Student: The target is a TY-Chap central domain-containing protein from Myxococcota.

Target sequence: MSKDAASAARVSIARIEQTLADSPAFVRVEPRFYVVRQGTAYIYIQILPWEPDRAVVRFVAQLVRGVEMTPDLAMKLLRMNARLRFGAFGYVAQGACVVLVHTLLGGETLDPDEILAALRDMSVIADEYDDRIFEEFGGHRMQDLIDASAASEFFDDTVHPRDWSDA

Starting minibinder: ESYLSRSIDYVSGLDENPDEESRENIKKIILKLVYGLSEVMPDEEEYKDFLKKFKKYSNNPKKFAELLKEIAEKVNEDDLDEVLEV

In silico complex, binder last:
């Protein structure tokens, strides 16, 4: 990795951690891999190298897994994508998982307000649409699956000191 | 070295009664695997079963290491590493 790419990732790490470090709903799993719980949604944050001198910050909410991709589901996801402010729905076929994904450019231009806006908007969309997809198409909501594991223990007794949905 | 291999090595080196830091590290492994397995493990019942076992064995390093070895035999470690960006 070139010196410029390492610098872009390092700046992105600092910006993410400075923006979110005081939130009890924020877990640093390791450098460049984080999880935020906002409402009932779990949003993963990855800082990825891009080109020799750049980085991106990728936000992923896994909504529903074990759901079969049918033409009807595909069309509904595409129609919803046309109305989203941030991100897009996707489908990971290996896990039969509907996801919501958004990407920001990392490095010196990474804006704390954009990080917070993305997390807020994605959490609202994820909470609304995981129920709708589950009710109409089946599968299992990722929030229920995470709650069935020890992973939710990082978040169980935490009240978020700032409600990003009100900002 | 794959994420599962590193995790197995770490957990296998823990005392049978892990301290709080070790318990937190196991939970971080679980958090990362919940994410990664959701994208590489197609069998829905198998995925759910692993998640229940993560909770059941989160304070038992020996059994948790055995669980990680079982996962390593069932998933493509290169695919999992790609999802986790390892």
């Amino acid at each position: 990795m070139s010196k410029d790419a390492a610098s872009a990732a390092r700046v992105s790490i600092a910006r993410i951690e400075q923006t979110l470090a005081d939130s009890p709903a924020f877990v640093r799993v390791e450098p460049r891999f984080y999880v935020v719980r906002q409402g009932t949604a779990y949003i993963y944050i990855q800082i990825l190298p891009w080109e020799p001198d750049r980085a991106v910050v990728r936000f992923v909410a896994q909504l529903v897994r074990g759901v079969e991709m049918t033409p009807d589901l595909a069309m509904k996801l595409l129609r919803m994508n046309a109305r989203l402010r941030f991100g897009a729905f996707g489908y990971v076929a290996q896990g039969a998982c509907v996801v919501l994904v958004h990407t920001l450019l990392g490095g010196e231009t990474l804006d704390p307000d954009e990080i917070l806006a993305a997390l807020r908007d994605m959490s609202v969309i994820a909470d609304e649409y995981d129920d709708r997809i589950f009710e109409e198409f089946g599968g299992h909501r990722m929030q229920d699956l995470i709650d069935a594991s020890a992973a939710s223990e990082f978040f169980d007794d935490t009240v978020h000191p700032r409600d990003w949905s009100d900002a | 070295e794959s994420y599962l291999s590193r995790s197995i090595d770490y957990v296998s080196g823990l005392d049978e009664n892990p301290d709080e830091e070790s318990r937190e590290n196991i939970k971080k492994i679980i958090l990362k695997l919940v994410y990664g397995l959701s994208e590489v493990m197609p069998d829905e019942e198998e995925y759910k079963d692993f998640l229940k076992k993560f909770k059941k064995y989160s304070n038992n390093p020996k059994k948790f290491a055995e669980l990680l070895k079982e996962i390593a035999e069932k998933v493509n470690e290169d695919d999992l590493d790609e999802v986790l960006e390892v």

Tutor: All the structures and binding effects here are computed, and none is measured.

Student: In the first trial, does swapping the binder's serine 38 to glutamine disrupt association with the target?

Tutor: Yes, predicted association is severely disrupted. Ser38, on helix 2, hydrogen-bonds to target Gln62, makes a backbone hydrogen bond with Arg65 and rests against Met142. With glutamine, no reliable binding arrangement emerges, perhaps because the longer side chain crowds this spot. The starting design remains our reference.

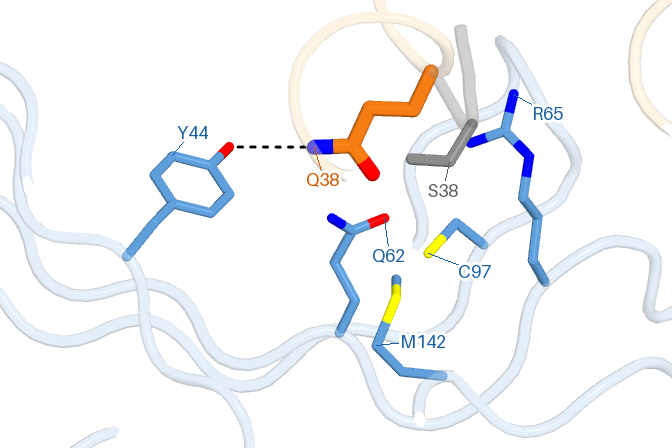
Serine 38 to glutamine, with the old side chain gray, the new one orange, and target residues including Gln62, Arg65 and Met142 blue. The close-ups each come from a single predicted structure, whose polar contacts are dashed; only those that persist from model to model count as bonds in the text.

Student: Up, down or flat: how does combining valine 40 to aspartate, lysine 48 to phenylalanine and lysine 55 to phenylalanine affect binding?

Tutor: About flat, as modelled. Position 40 only grazes the target either way. On helix 3, Phe48 lies against target His140 and Leu145 as the lysine did, while Phe55 keeps Ala150 but loses Ser149. The rings seem to add little, and the reference stays.

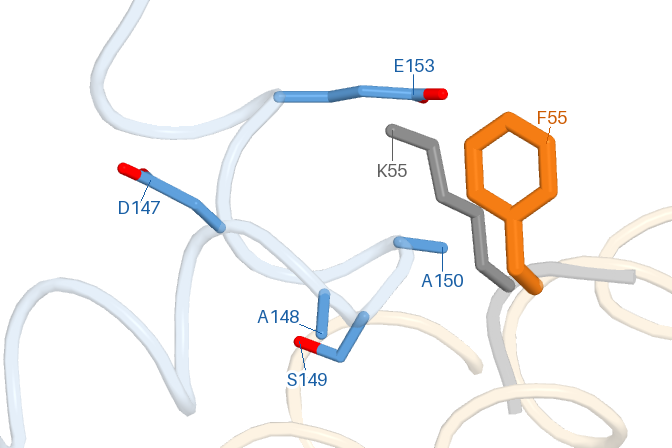
Lysine 55 to phenylalanine, near target Ser149 and Ala150.

Student: Is binding worse or better with tyrosine 35 to phenylalanine, glutamate 44 to aspartate and leucine 84 to isoleucine?

Tutor: Worse, by prediction. Phe35 gains target Val35, Tyr42 and Ile146, and Asp44 forms a salt bridge with target Arg65. However, position 84 loses its faint contact, and binder Ser38, Glu39 and Glu85 each lose packing. No single swap can be blamed, and none is kept.

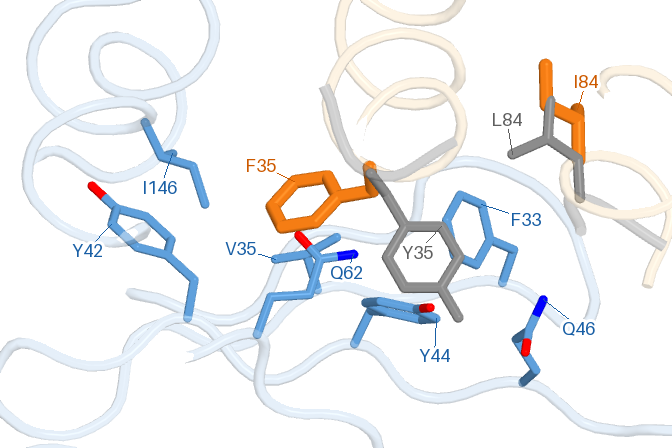
Tyrosine 35 to phenylalanine and leucine 84 to isoleucine, with target Phe33, Tyr42, Tyr44 and Gln46.

Student: Do lysine 27 to arginine, serine 38 to arginine and glutamate 39 to lysine together disrupt association?

Tutor: Yes, modelled association is weaker, so the reference stands. Arg27 preserves the salt bridge to target Glu153, but positions 38 and 39 both give up their hydrogen bonds to target Gln62, and the binder shifts. Long, positive side chains may be unwelcome so near the target's own Arg65.

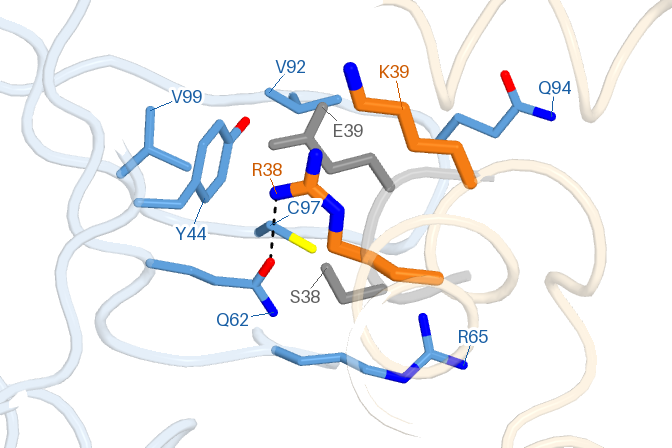
Serine 38 to arginine and glutamate 39 to lysine, with target Gln62, Arg65 and Gln94.

Student: Does binding go up, go down or stay flat with tyrosine 47 to histidine?

Tutor: Sharply down in the prediction. Tyr47, on helix 3, lies against target Arg65 and Leu145, whereas the histidine variant has no convincing placement. A smaller, more polar ring probably covers that surface less well. Tyrosine stays.

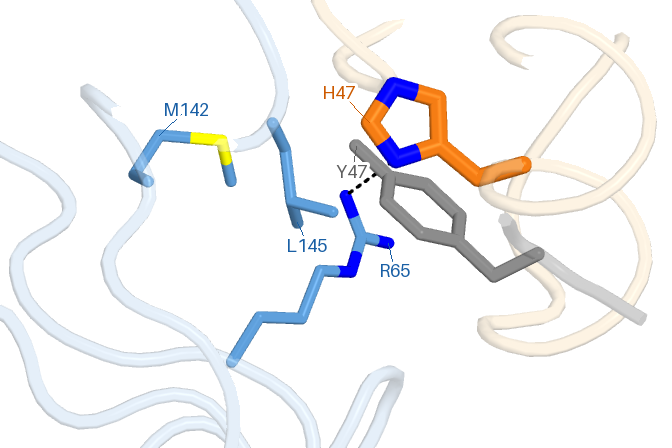
Tyrosine 47 to histidine, with target Arg65, Met142 and Leu145.

Student: Is binding worse or better with serine 38 to alanine?

Tutor: Better, as computed. Alanine gives up the hydrogen bond to target Gln62 but keeps the backbone bond with Arg65 and the contact with Met142. A small methyl group suits both a helix and a neighbouring methionine, which may outweigh the lost hydroxyl. This variant becomes the reference.

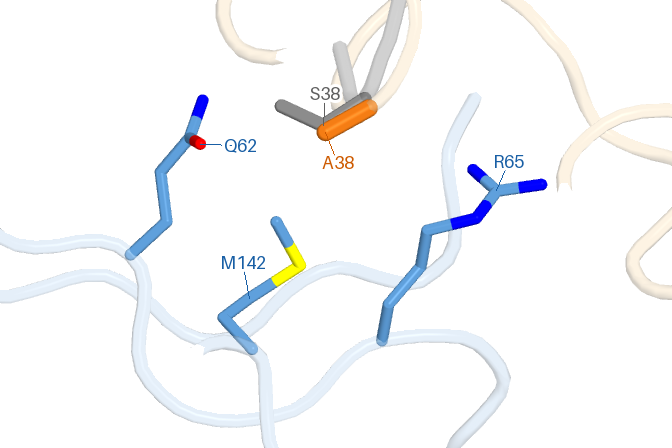
Serine 38 to alanine, with target Gln62, Arg65 and Met142.

Student: Does a trial of leucine 31 to isoleucine, methionine 41 to isoleucine and glutamate 44 to aspartate disrupt association?

Tutor: No, predicted association is essentially unaffected. Ile31 loses target Val27 and Val35 but still meets Val29, Ala151 and Phe154. Loop position 41 retains its backbone bond with target Arg65, and Asp44 preserves the polar links to Arg65 and His140. Similar chemistry appears to suffice, though the swaps are not carried forward.

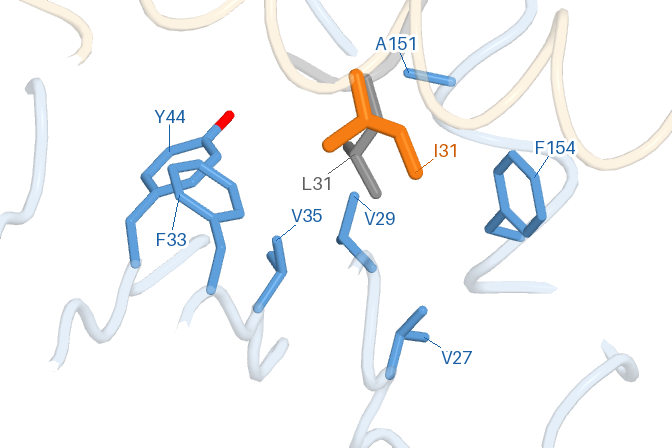
Leucine 31 to isoleucine, among target Val27, Val29, Val35, Ala151 and Phe154.

Student: Up, down or flat for serine 58 to lysine?

Tutor: Predicted binding is far down, with no dependable complex. Ser58 sits in a loop and only brushes target Ala150, so its contacts don't explain a loss this large. The reference keeps serine.

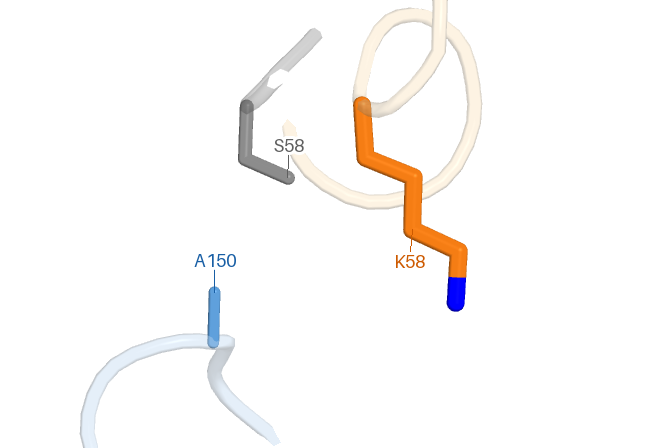
Serine 58 to lysine, overlaid on the reference pose near target Ala150.

Student: Is binding worse or better with leucine 84 to phenylalanine?

Tutor: Much worse, according to the prediction. Leu84, on helix 5, makes a backbone hydrogen bond with target Gln46, and the variant finds no clear seat on the target. That bond needs no particular side chain, so the ring's bulk may be the trouble. The swap is dropped.

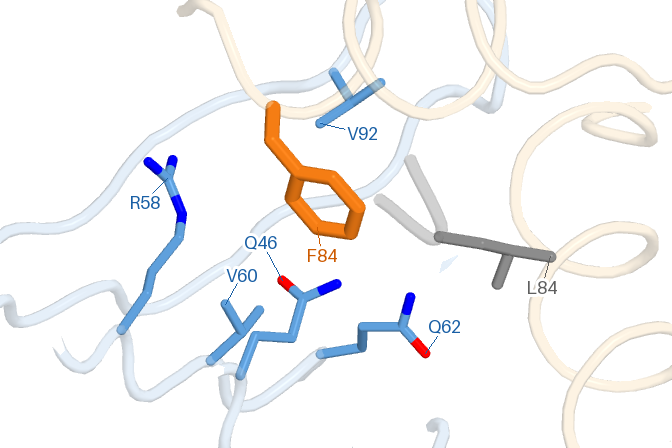
Leucine 84 to phenylalanine, overlaid on the reference pose near target Gln46, Val60 and Val92.

Student: Do lysine 32 to glutamate, tyrosine 47 to glutamate and leucine 51 to lysine disrupt association?

Tutor: Yes, modelled association suffers greatly, and the binder's placement becomes uncertain. Lys32 forms a salt bridge with target Glu30, which a glutamate could repel. Tyr47 and Leu51 both cover target Leu145, a greasy surface ill suited to charges. Any of these could matter, and the reference is unchanged.

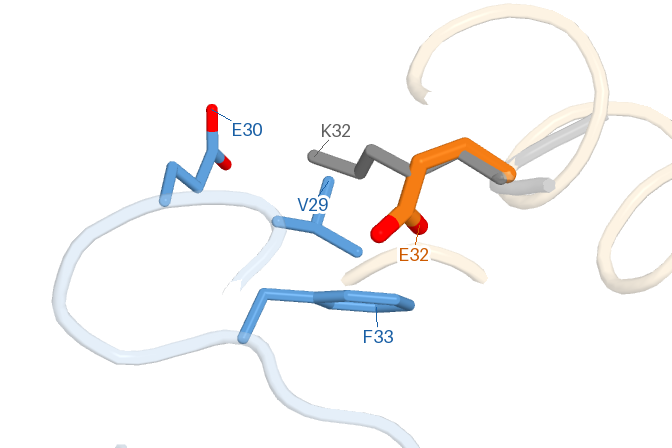
Lysine 32 to glutamate, overlaid on the reference pose beside target Val29, Glu30 and Phe33.

Student: Is binding up, down or flat with glutamate 39 to serine?

Tutor: Steeply down, as computed. Glu39 hydrogen-bonds to target Gln62, leans on Val92 and pairs backbone to backbone with Gly95. Serine merely skims Val92 and Gln94, and the binder moves, losing its hydrogen bonds to Gln94. Serine is probably too short, so glutamate stays.

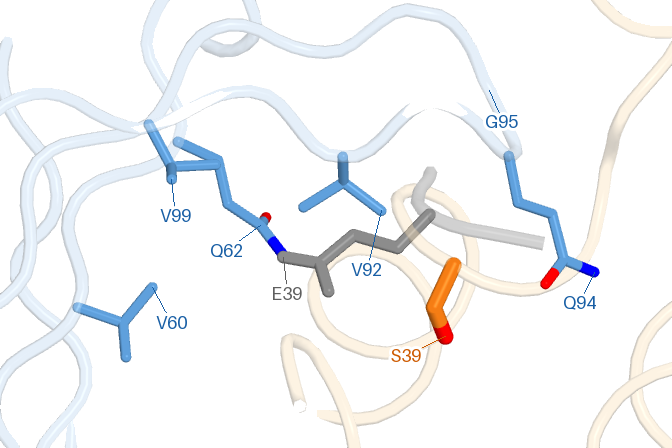
Glutamate 39 to serine, with target Gln62, Val92, Gln94 and Gly95.

Student: Is binding worse or better with aspartate 79 to methionine?

Tutor: It is expected to be far worse. Asp79, on helix 5, hydrogen-bonds to target Gln94, and with methionine no trustworthy pose appears. A largely nonpolar side chain presumably cannot replace that link. The reference retains aspartate.

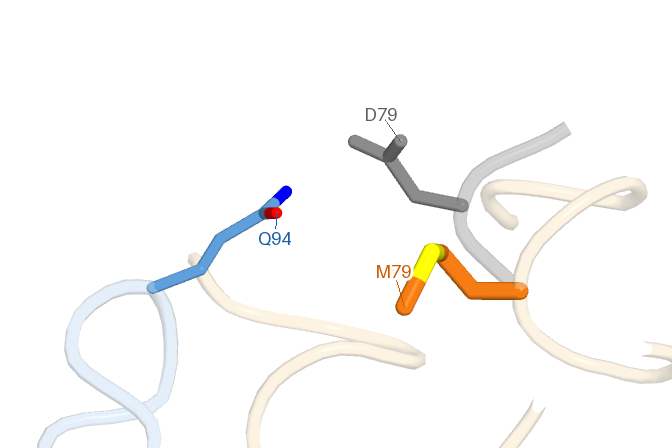
Aspartate 79 to methionine, overlaid on the reference pose beside target Gln94.

Student: Do lysine 32 to valine, tyrosine 35 to phenylalanine and glutamate 85 to glycine disrupt association?

Tutor: No, predicted association is promoted, and this becomes the reference. Val32 loses the salt bridge to target Glu30 but stays against Val29 and Phe33, while binder Arg6 now pairs with Glu30. Phe35 trades target Phe33 and Val60 for Val35, Tyr42 and Ile146, keeping Tyr44 and Gln62. Loop position 85 remains marginal. Less polar side chains may suit this hydrophobic patch, but Phe35 also appears in an earlier, weaker combination, so no swap earns the credit alone.

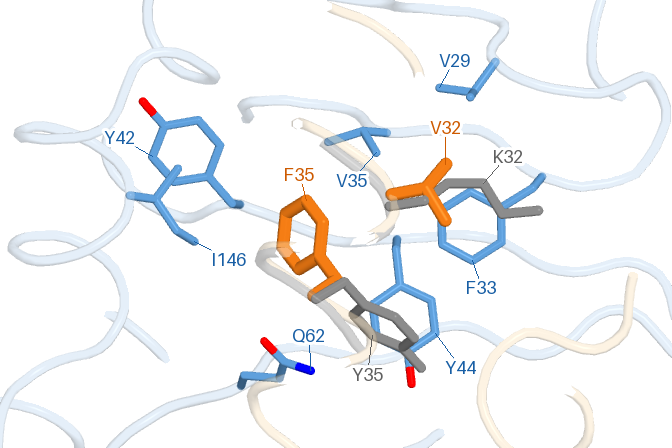
Tyrosine 35 to phenylalanine and lysine 32 to valine, with target Val29, Phe33, Tyr42, Tyr44 and Ile146.

Student: Up, down or flat with lysine 28 to phenylalanine, alanine 38 to glutamine and glutamate 39 to glutamine?

Tutor: Far down in the prediction, so none is kept. Phe28 loses the lysine's hydrogen bond to the backbone of target Arg28. Gln39 loses the bonds to target Tyr44, Gln62 and Gly95, and binder Leu31 comes away from Val29 and Phe154. Gln38 adds contacts with target Gln62, Arg65 and Cys97, but these do not rescue the combination.

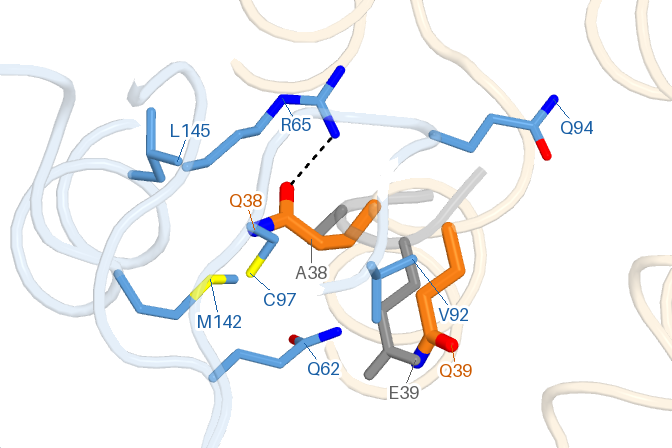
Alanine 38 to glutamine and glutamate 39 to glutamine, with target Gln62, Arg65, Val92 and Cys97.

Student: Is binding worse or better with leucine 84 to alanine?

Tutor: Neither; computed binding is about unchanged, and the reference holds. Ala84 loses contact with target Phe33 and Gln46, but binder Val83 now reaches Phe33 and Tyr44, and binder Glu82 makes a backbone bond with Gln46. The neighbours appear to compensate.

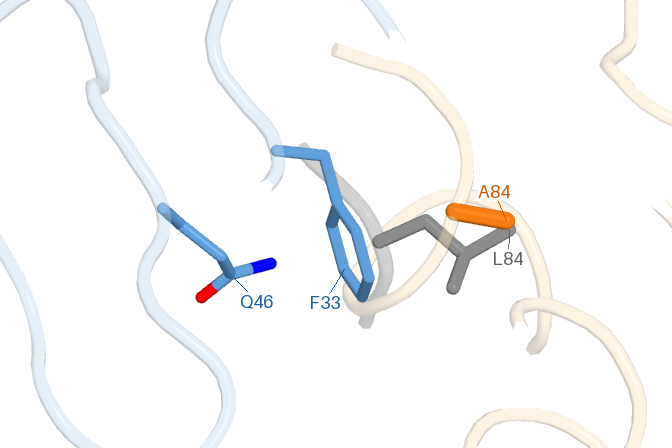
Leucine 84 to alanine, with target Phe33 and Gln46.

Student: Which design ranks highest overall?

Tutor: The one carrying serine 38 to alanine, lysine 32 to valine, tyrosine 35 to phenylalanine and glutamate 85 to glycine. Its predicted binding is far better than the starting design's, and its interface is modelled with confidence.

Its sequence: ESYLSRSIDYVSGLDENPDEESRENIKKIILVLVFGLAEVMPDEEEYKDFLKKFKKYSNNPKKFAELLKEIAEKVNEDDLDEVLGV

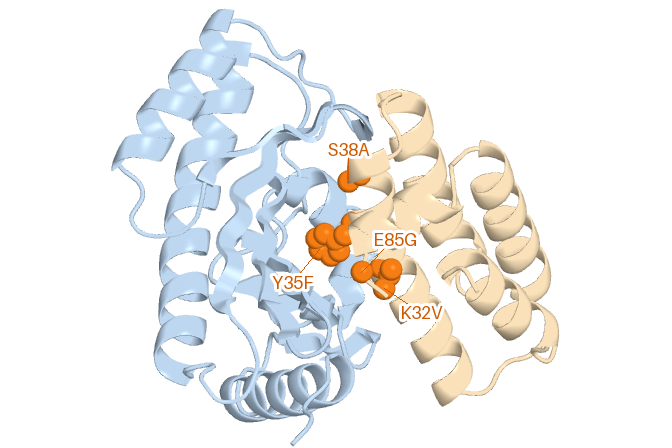
The whole final complex, with the target pale blue, the binder pale orange and the side chains that differ from the start as orange spheres.

Student: What does this target want from a binder?

Tutor: On helix 2, the predictions favor hydrophobic side chains at 31, 32 and 35, against the target patch that includes Val29, Phe33, Tyr44 and Phe154. They prefer a small residue at 38, with alanine the best tried, and glutamate at 39 to reach target Gln62. Binder Lys27 and Lys28 add polar links to target Glu153 and Arg28.

Elsewhere, they favor Tyr47 and Leu51 over target Leu145, an acidic residue at 44 beside target His140, and Asp79 bonding to target Gln94. Position 84 accepts leucine or alanine.

They argue against long side chains at 38, serine at 39, histidine at 47, lysine at 58, methionine at 79 and phenylalanine at 84. Less certainly, since those swaps come in combination, they also discourage reversing the charge at 32 or 39, or placing charges at 47 and 51.